The UPF0102 protein CO173_00725, from the Parcubacteria group, poses a problem of mixed chemistry. An exposed strand edge needs backbone hydrogen bonds, while the helix beside it presents aromatic and aliphatic side chains among lysines. A binder has to cover the nonpolar surface while accommodating the charges.

Target sequence: MDLRRIFGNKAEDLTAKYLQNKGLKIIAKQYRSRFGEIDLIALDGSEVVFVEVKARKTSDFGFPEESVTASKIEKIIAVGDKFLKEKNWLLKPWRIDVVAITFGKTELEFNHIEGVGE

Starting 63-residue minibinder: RKAKESTGRINAFNADGDFSRDELELRIDAALFALEKADYTPEEEKKILENIEKLIKKAEEKQ

Modelled complex:
């Protein structure tokens, strides 16, 4: 638990900078409700983006969306709905993205999957 | 509608590009993250630290 939390926090910070460099505005980190937690929330123009961050070692086959369960997506939607209600943003378009950081000997690789679960 | 995928790669040993300040900051943080997570030899670590120093100097020049 504690090691995963520490590792996740650093991956989230790195992902936030990666997404900012791509033009997204980070507006929340580790947003929690009784339904769960969203790692990052960003704006891509007028669209609200709920971001799940994953970090893994070395090459893995398949896309990061294949490791995000339907149950996790349902939790992200529930938490995101709370966030949208708090901001009075119920009419804003939104999506779920996954960013996987893969770290190897010489490179870090970011895989950014936009629009998971739609 | 299909999910869109994009890939970005950051080489921990490369400090020689002409990067914007935002890209320099990302590369510095990525190199520091790599030092924590990957198993490097002492020679590899020294090279990464040298590259971090170069990136920091370039970022200071873009202030």
């Amino acid at each position: 638990m504690d090691l995963r939390r520490i590792f996740g926090n650093k991956a989230e910070d790195l992902t936030a900078k990666y997404l900012q460099n791509k033009g997204l505005k980070i507006i929340a980190k580790q947003y929690r409700s009784r339904f769960g937690e969203i790692d990052l929330i960003a704006l891509d123009g007028s669209e609200v983006v709920f971001v799940e961050v994953k970090a893994r070692k070395t090459s893995d086959f398949g896309f990061p969306e294949e490791s995000v369960t339907a149950s996790k997506i349902e939790k992200i939607i529930a938490v995101g709905d709370k966030f949208l209600k708090e901001k009075n943003w119920l009419l804003k378009p939104w999506r779920i993205d996954v960013v996987a950081i893969t770290f190897g000997k010489t490179e870090l690789e970011f895989n950014h999957i936009e629009g998971v679960g739609e | 509608r299909k999910a869109k995928e994009s890939t970005g790669r950051i080489n921990a040993f490369n400090a020689d590009g002409d990067f914007s300040r935002d890209e320099l900051e990302l590369r510095i943080d990525a190199a520091l993250f790599a030092l924590e997570k990957a198993d490097y030899t002492p020679e590899e670590e020294k090279k990464i630290l040298e590259n971090i120093e170069k990136l920091i100097k370039k970022a200071e020049e873009k202030q």

The binder pairs its strand with target residues 106 to 114 and lays its first helix against the target's helix. All structures and outcomes here are computed from models of the interface, not measured. Each mutant is built on the best design so far, the incumbent.

## Strand and helix together

T7F+I10M+L26T underperforms in silico. In the starting design, T7 hydrogen-bonds to target N111, I10 rests on target F110, and L26 lies against target K17 and Y18. The mutant has no reliable placement, and the three mutations cannot be judged separately.

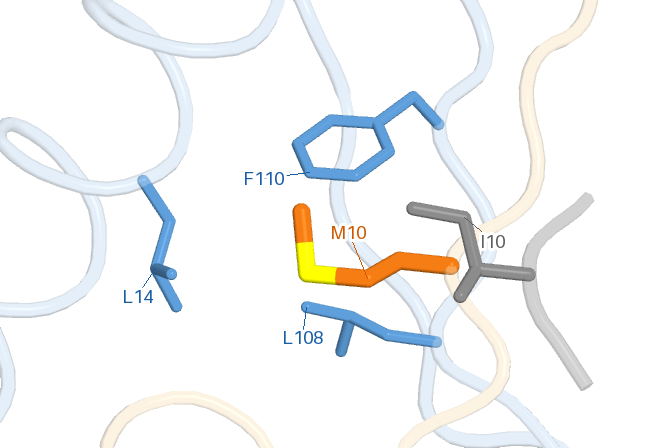
I10M near target L14, L108 and F110, with the old side chain gray, the new one orange and target residues blue. In every panel, a dashed line is a polar contact in that particular model; the text follows the consensus of the predictions, so the two can differ.

## Serine 6

S6E is predicted to boost binding and becomes the incumbent. This strand position keeps its backbone bond to target H112, while its hydrogen bond to target K22 becomes a salt bridge. Binder D22 also gains a backbone hydrogen bond with target N21. Better polar contact may outweigh the nearby like charge of target E114.

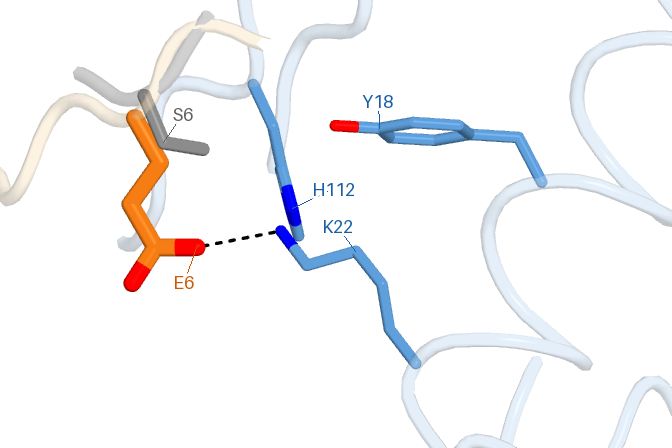
S6E with target Y18, K22 and H112.

## Across both helices

A30L+F33Y+E44K+E53A is predicted to destabilize the complex severely, leaving no dependable pose. The incumbent's F33 nestles among target K10, A11, L14, F103 and L108, with A30 grazing the two leucines. A hydroxyl or extra bulk could be hard to fit there, though neither is tested alone. E44 and E53, on the second helix, make little or no contact.

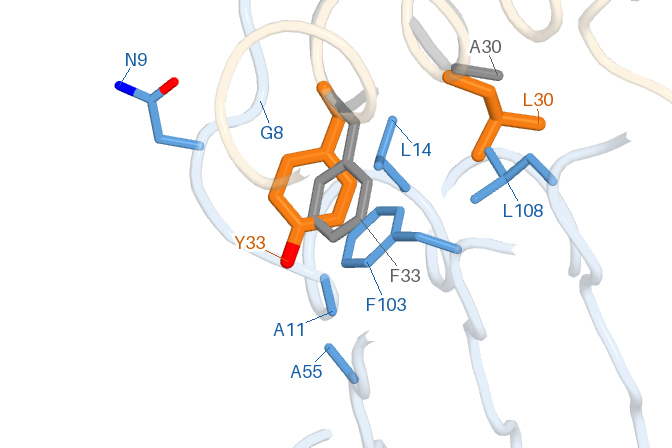
F33Y and A30L with target A11, L14, F103 and L108.

## Leucine 26

With L26K, predicted binding is much weaker and the binder's position becomes uncertain. Leucine lies against target K17 and Y18. Lysine probably gives up that nonpolar fit while bringing a positive charge next to target K17.

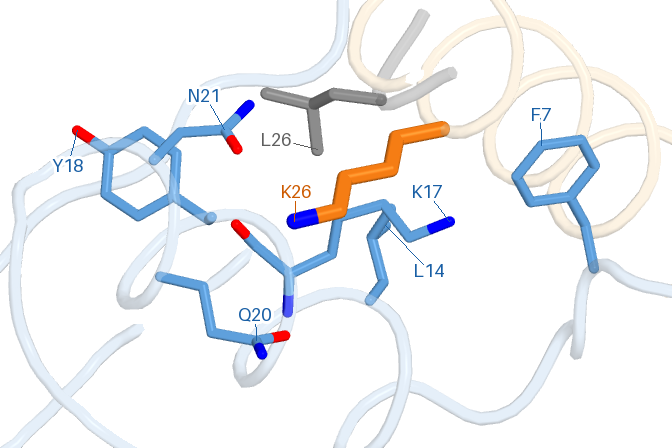
L26K overlaid on the incumbent's pose, near target L14, K17 and Y18.

## Positions 6, 30 and 36

E6Q+A30I+E36N underperforms badly in silico and yields no trustworthy complex. It removes the salt bridge from E6 to target K22, enlarges A30 and replaces E36, which here only brushes target N9. Crowding at position 30 is again possible, but unproven.

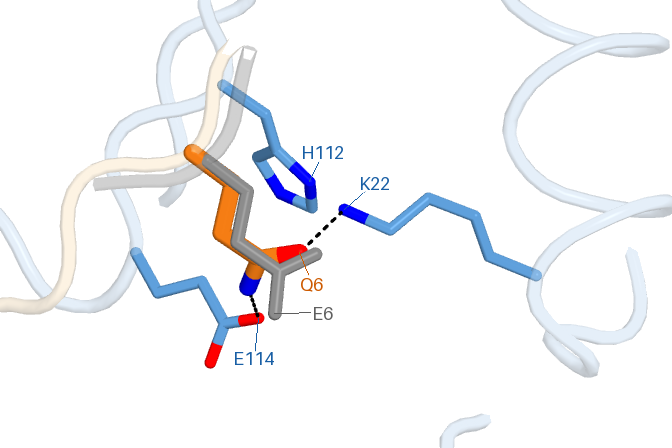
E6Q with target K22, H112 and E114.

## Around the rim

Predicted binding is sharply reduced by K4E+F13L+E23Q+K37E, and the docking is unresolved. The incumbent's K4 pairs through its backbone with target E114, F13 touches target T106, E23 skims target N21, and K37 leans on target F103. An acid beside target E114 might be repelled, but any of the four mutations could contribute.

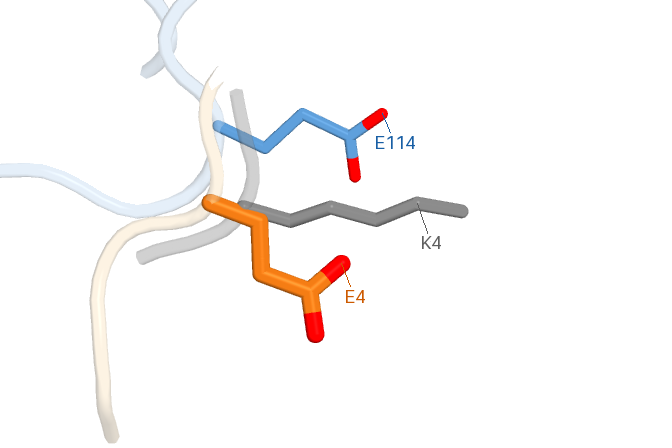
K4E beside target E114.

## Alanine 12

A12L is predicted to stabilize the complex greatly and is carried forward. Alanine, in the loop after the binder's strand, offers only a backbone bond to target T106. Leucine keeps that bond and adds side-chain contact with target T106 and E107, while binder A38 reaches target F103. Covering their carbon atoms plausibly secures this end of the strand pair.

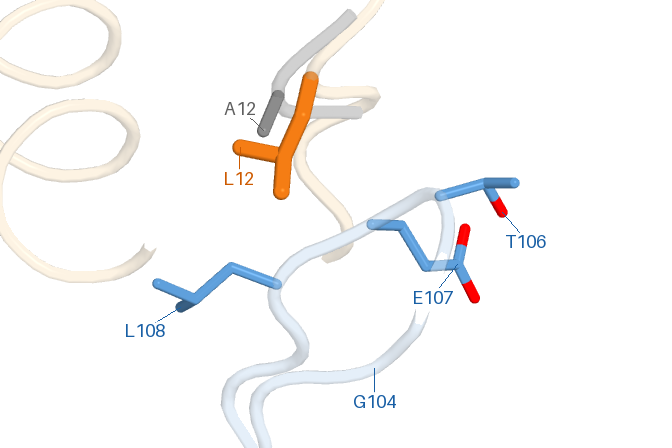
A12L with target G104, T106, E107 and L108.

## Glutamate 6

E6N leaves predicted binding essentially unchanged, so the incumbent stays. Asparagine trades the salt bridge to target K22 for a hydrogen bond but removes the like charge near target E114. Binder E36 also bonds to the backbone of target G8. These effects may cancel, and a charge at position 6 appears unnecessary.

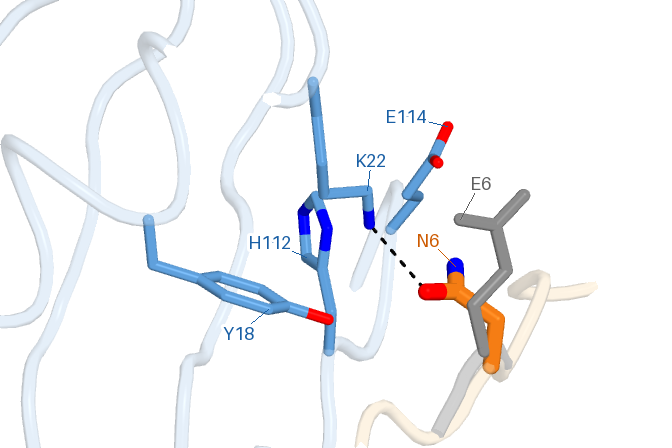
E6N with target K22, H112 and E114.

## Three strand positions and lysine 37

E5K+E6N+T7S+K37Y outperforms the incumbent in silico and replaces it. K5 still touches target I113 but no longer puts an acid near target E65. N6 hydrogen-bonds to target K22, and the contact at position 7 moves from target E109 to N111.

On the helix, Y37 spans target F7, K10 and F103, where lysine met only F103. Binder F33 and A34 gain contact with target F7 and F103 respectively, and E36 forms a salt bridge with target K10, although Y40 leaves target K105. Charge relief and aromatic packing are both credible explanations, and neither is isolated.

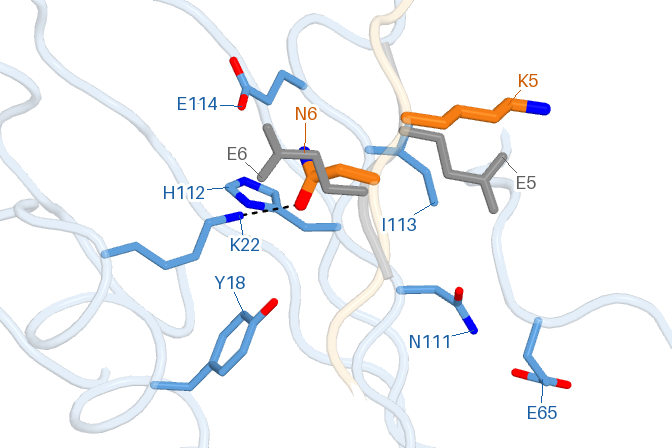
E6N and E5K with target K22, E65, H112, I113 and E114.

## Positions 5, 22 and 26

K5N+D22Q+L26D is predicted to diminish binding drastically, with no convincing bound arrangement. It alters the residues meeting target I113, N21 and the K17/Y18 pair, respectively. Aspartate might have complemented target K17, so the result hints that position 26 needs nonpolar surface, though the other mutations cloud that reading.

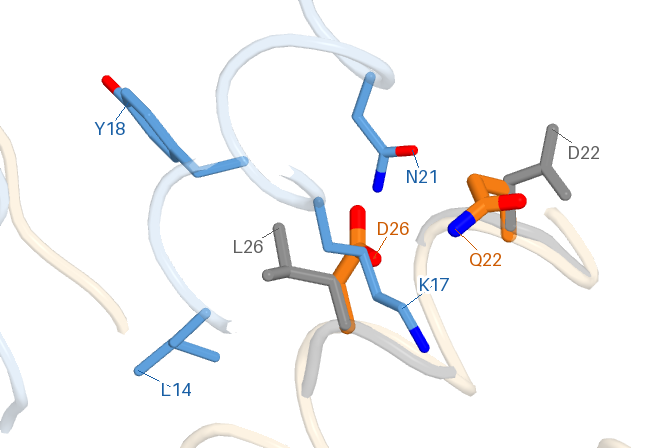
L26D and D22Q overlaid on the incumbent's pose, near target K17, Y18 and N21.

## Alanine 38

A38F gives weaker predicted binding. This loop residue extends its reach from target F103 to G104 and K105, binder S20 and E23 bond to target N21, and L26 meets target L14. However, binder I10, D22 and A30 lose their contacts with target F110, N21 and L14, respectively. The ring seems to shift the binder at a net cost.

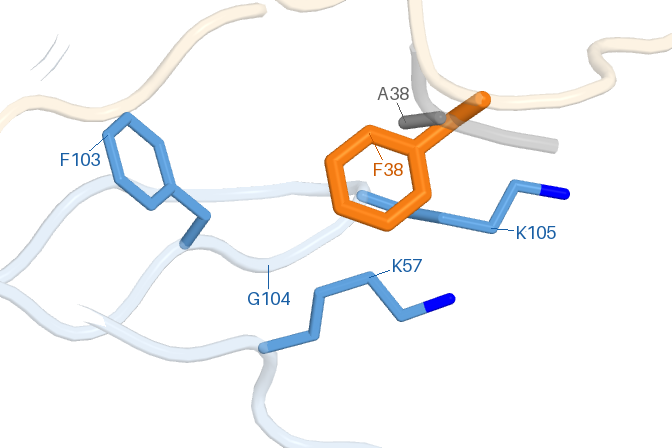
A38F with target F103, G104 and K105, the old binder overlaid on the new pose.

## Leucine 12

For L12K, predicted binding is greatly reduced and no clear pose emerges. Lysine might seem a good partner for target E107, but leucine's branched hydrocarbon probably covers target T106 and E107 better. Repulsion from target K105 is also conceivable.

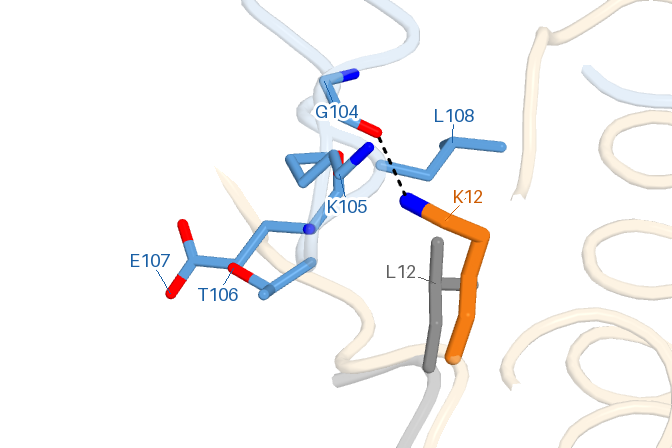
L12K with target K105, T106 and E107.

## Along the first helix

E23Y+L26V+D29N+A34G falls far short of the incumbent in silico. Y23 makes firmer contact with target N21, but V26 exchanges target Y18 for F110, N29 loses the salt bridge to target K17, and G34 lets go of target F103. Binder E25 takes over the salt bridge, yet contacts made by N6, D22 and A38 disappear. The helix appears to be less well seated, with no single mutation demonstrably responsible.

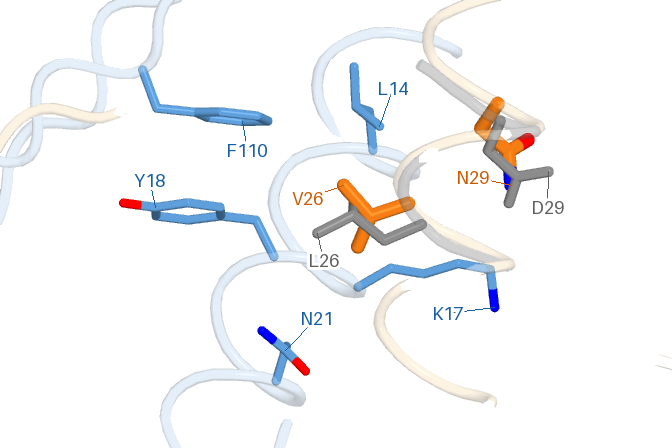
L26V and D29N with target K17, Y18 and F110.

## Positions 8, 22 and 25

Predicted binding is improved by G8F+D22N+E25I, the new incumbent. Glycine offered only backbone pairing with target F110, whereas F8 adds a ring against target Y18 and F110. N22 retains the backbone bond with target N21, and I25 lies along target K17, which glutamate scarcely reached.

Binder S7, E23 and A30 gain contacts with target E109, N21 and L108, respectively, while N6 loses target K22 and I10 loses target F110. Added nonpolar burial is a likely explanation, but the credit belongs to the set.

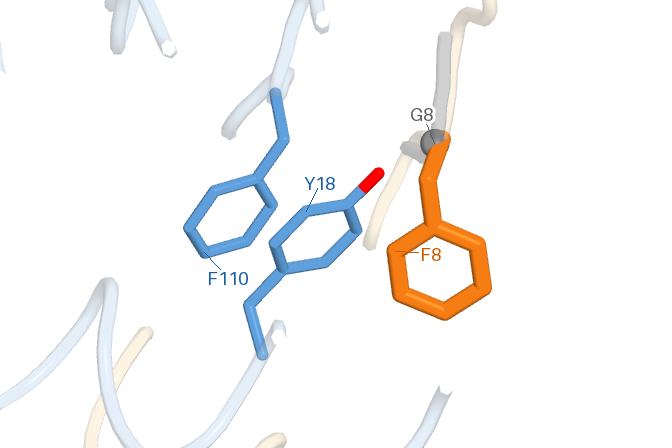
G8F with target Y18 and F110.

## Lysine 4

K4P is predicted to destabilize the complex. The backbone bond and contact with target E114 persist, and binder K5 even gains a salt bridge to target E66, so the contacts do not explain the loss.

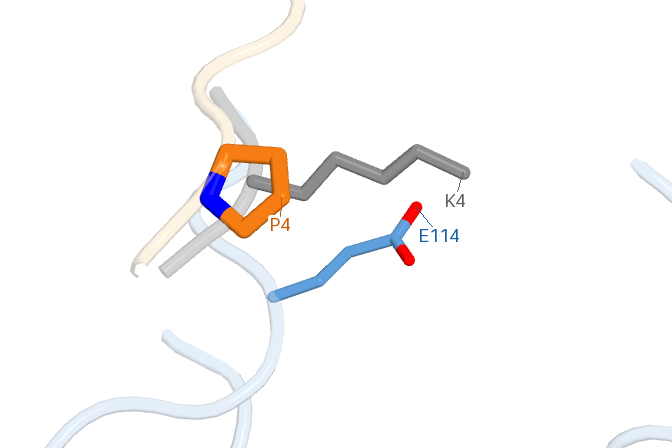
K4P beside target E114.

## Lysine 5

K5I underperforms the incumbent in silico. Both side chains touch target I113. Farther away, binder L26 gains target L14, but E23 and L26 lose target N21, and A30 loses target L108. Lysine may suit the neighborhood of target E65 and E66 better.

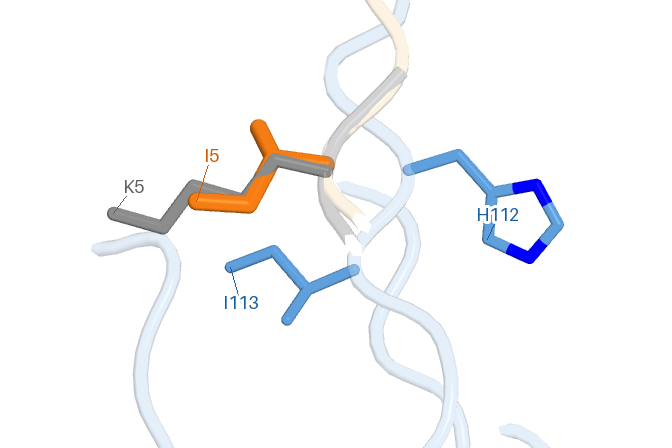
K5I with target H112 and I113.

## What this target wants

The best design carries E5K+S6N+T7S+G8F+A12L+D22N+E25I+K37Y. Its modelled interface is confident, and its predicted binding is much stronger than the starting design's.

Final sequence: RKAKKNSFRINLFNADGDFSRNELILRIDAALFALEYADYTPEEEKKILENIEKLIKKAEEKQ

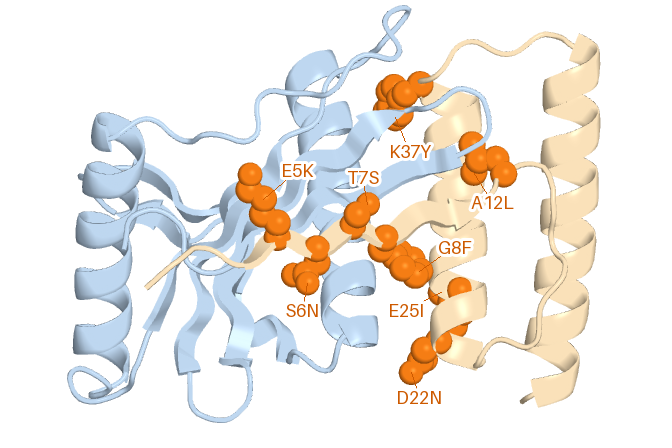
The final complex, with the target pale blue, the binder pale orange and side chains changed from the start as orange spheres.

The predictions favor a strand whose positions 4, 6, 8, 10 and 12 pair with the target's backbone. Lysines at 4 and 5 and arginine at 9 suit the acidic surroundings, with R9 bridging target E107 and E109. Position 6 accepts glutamate or asparagine.

Leucines at 12 and 26 have the clearest support. With less direct evidence, the models favor aromatics at 8 against target Y18 and F110, and at 33 and 37 against target F7 and F103. They also favor isoleucine at 25, alanines at 30, 34 and 38, and acids at 29 and 36 facing target K17 and K10.

They argue against lysine at 12 or 26, proline at 4, isoleucine at 5 and phenylalanine at 38, and more tentatively against bulk at 30.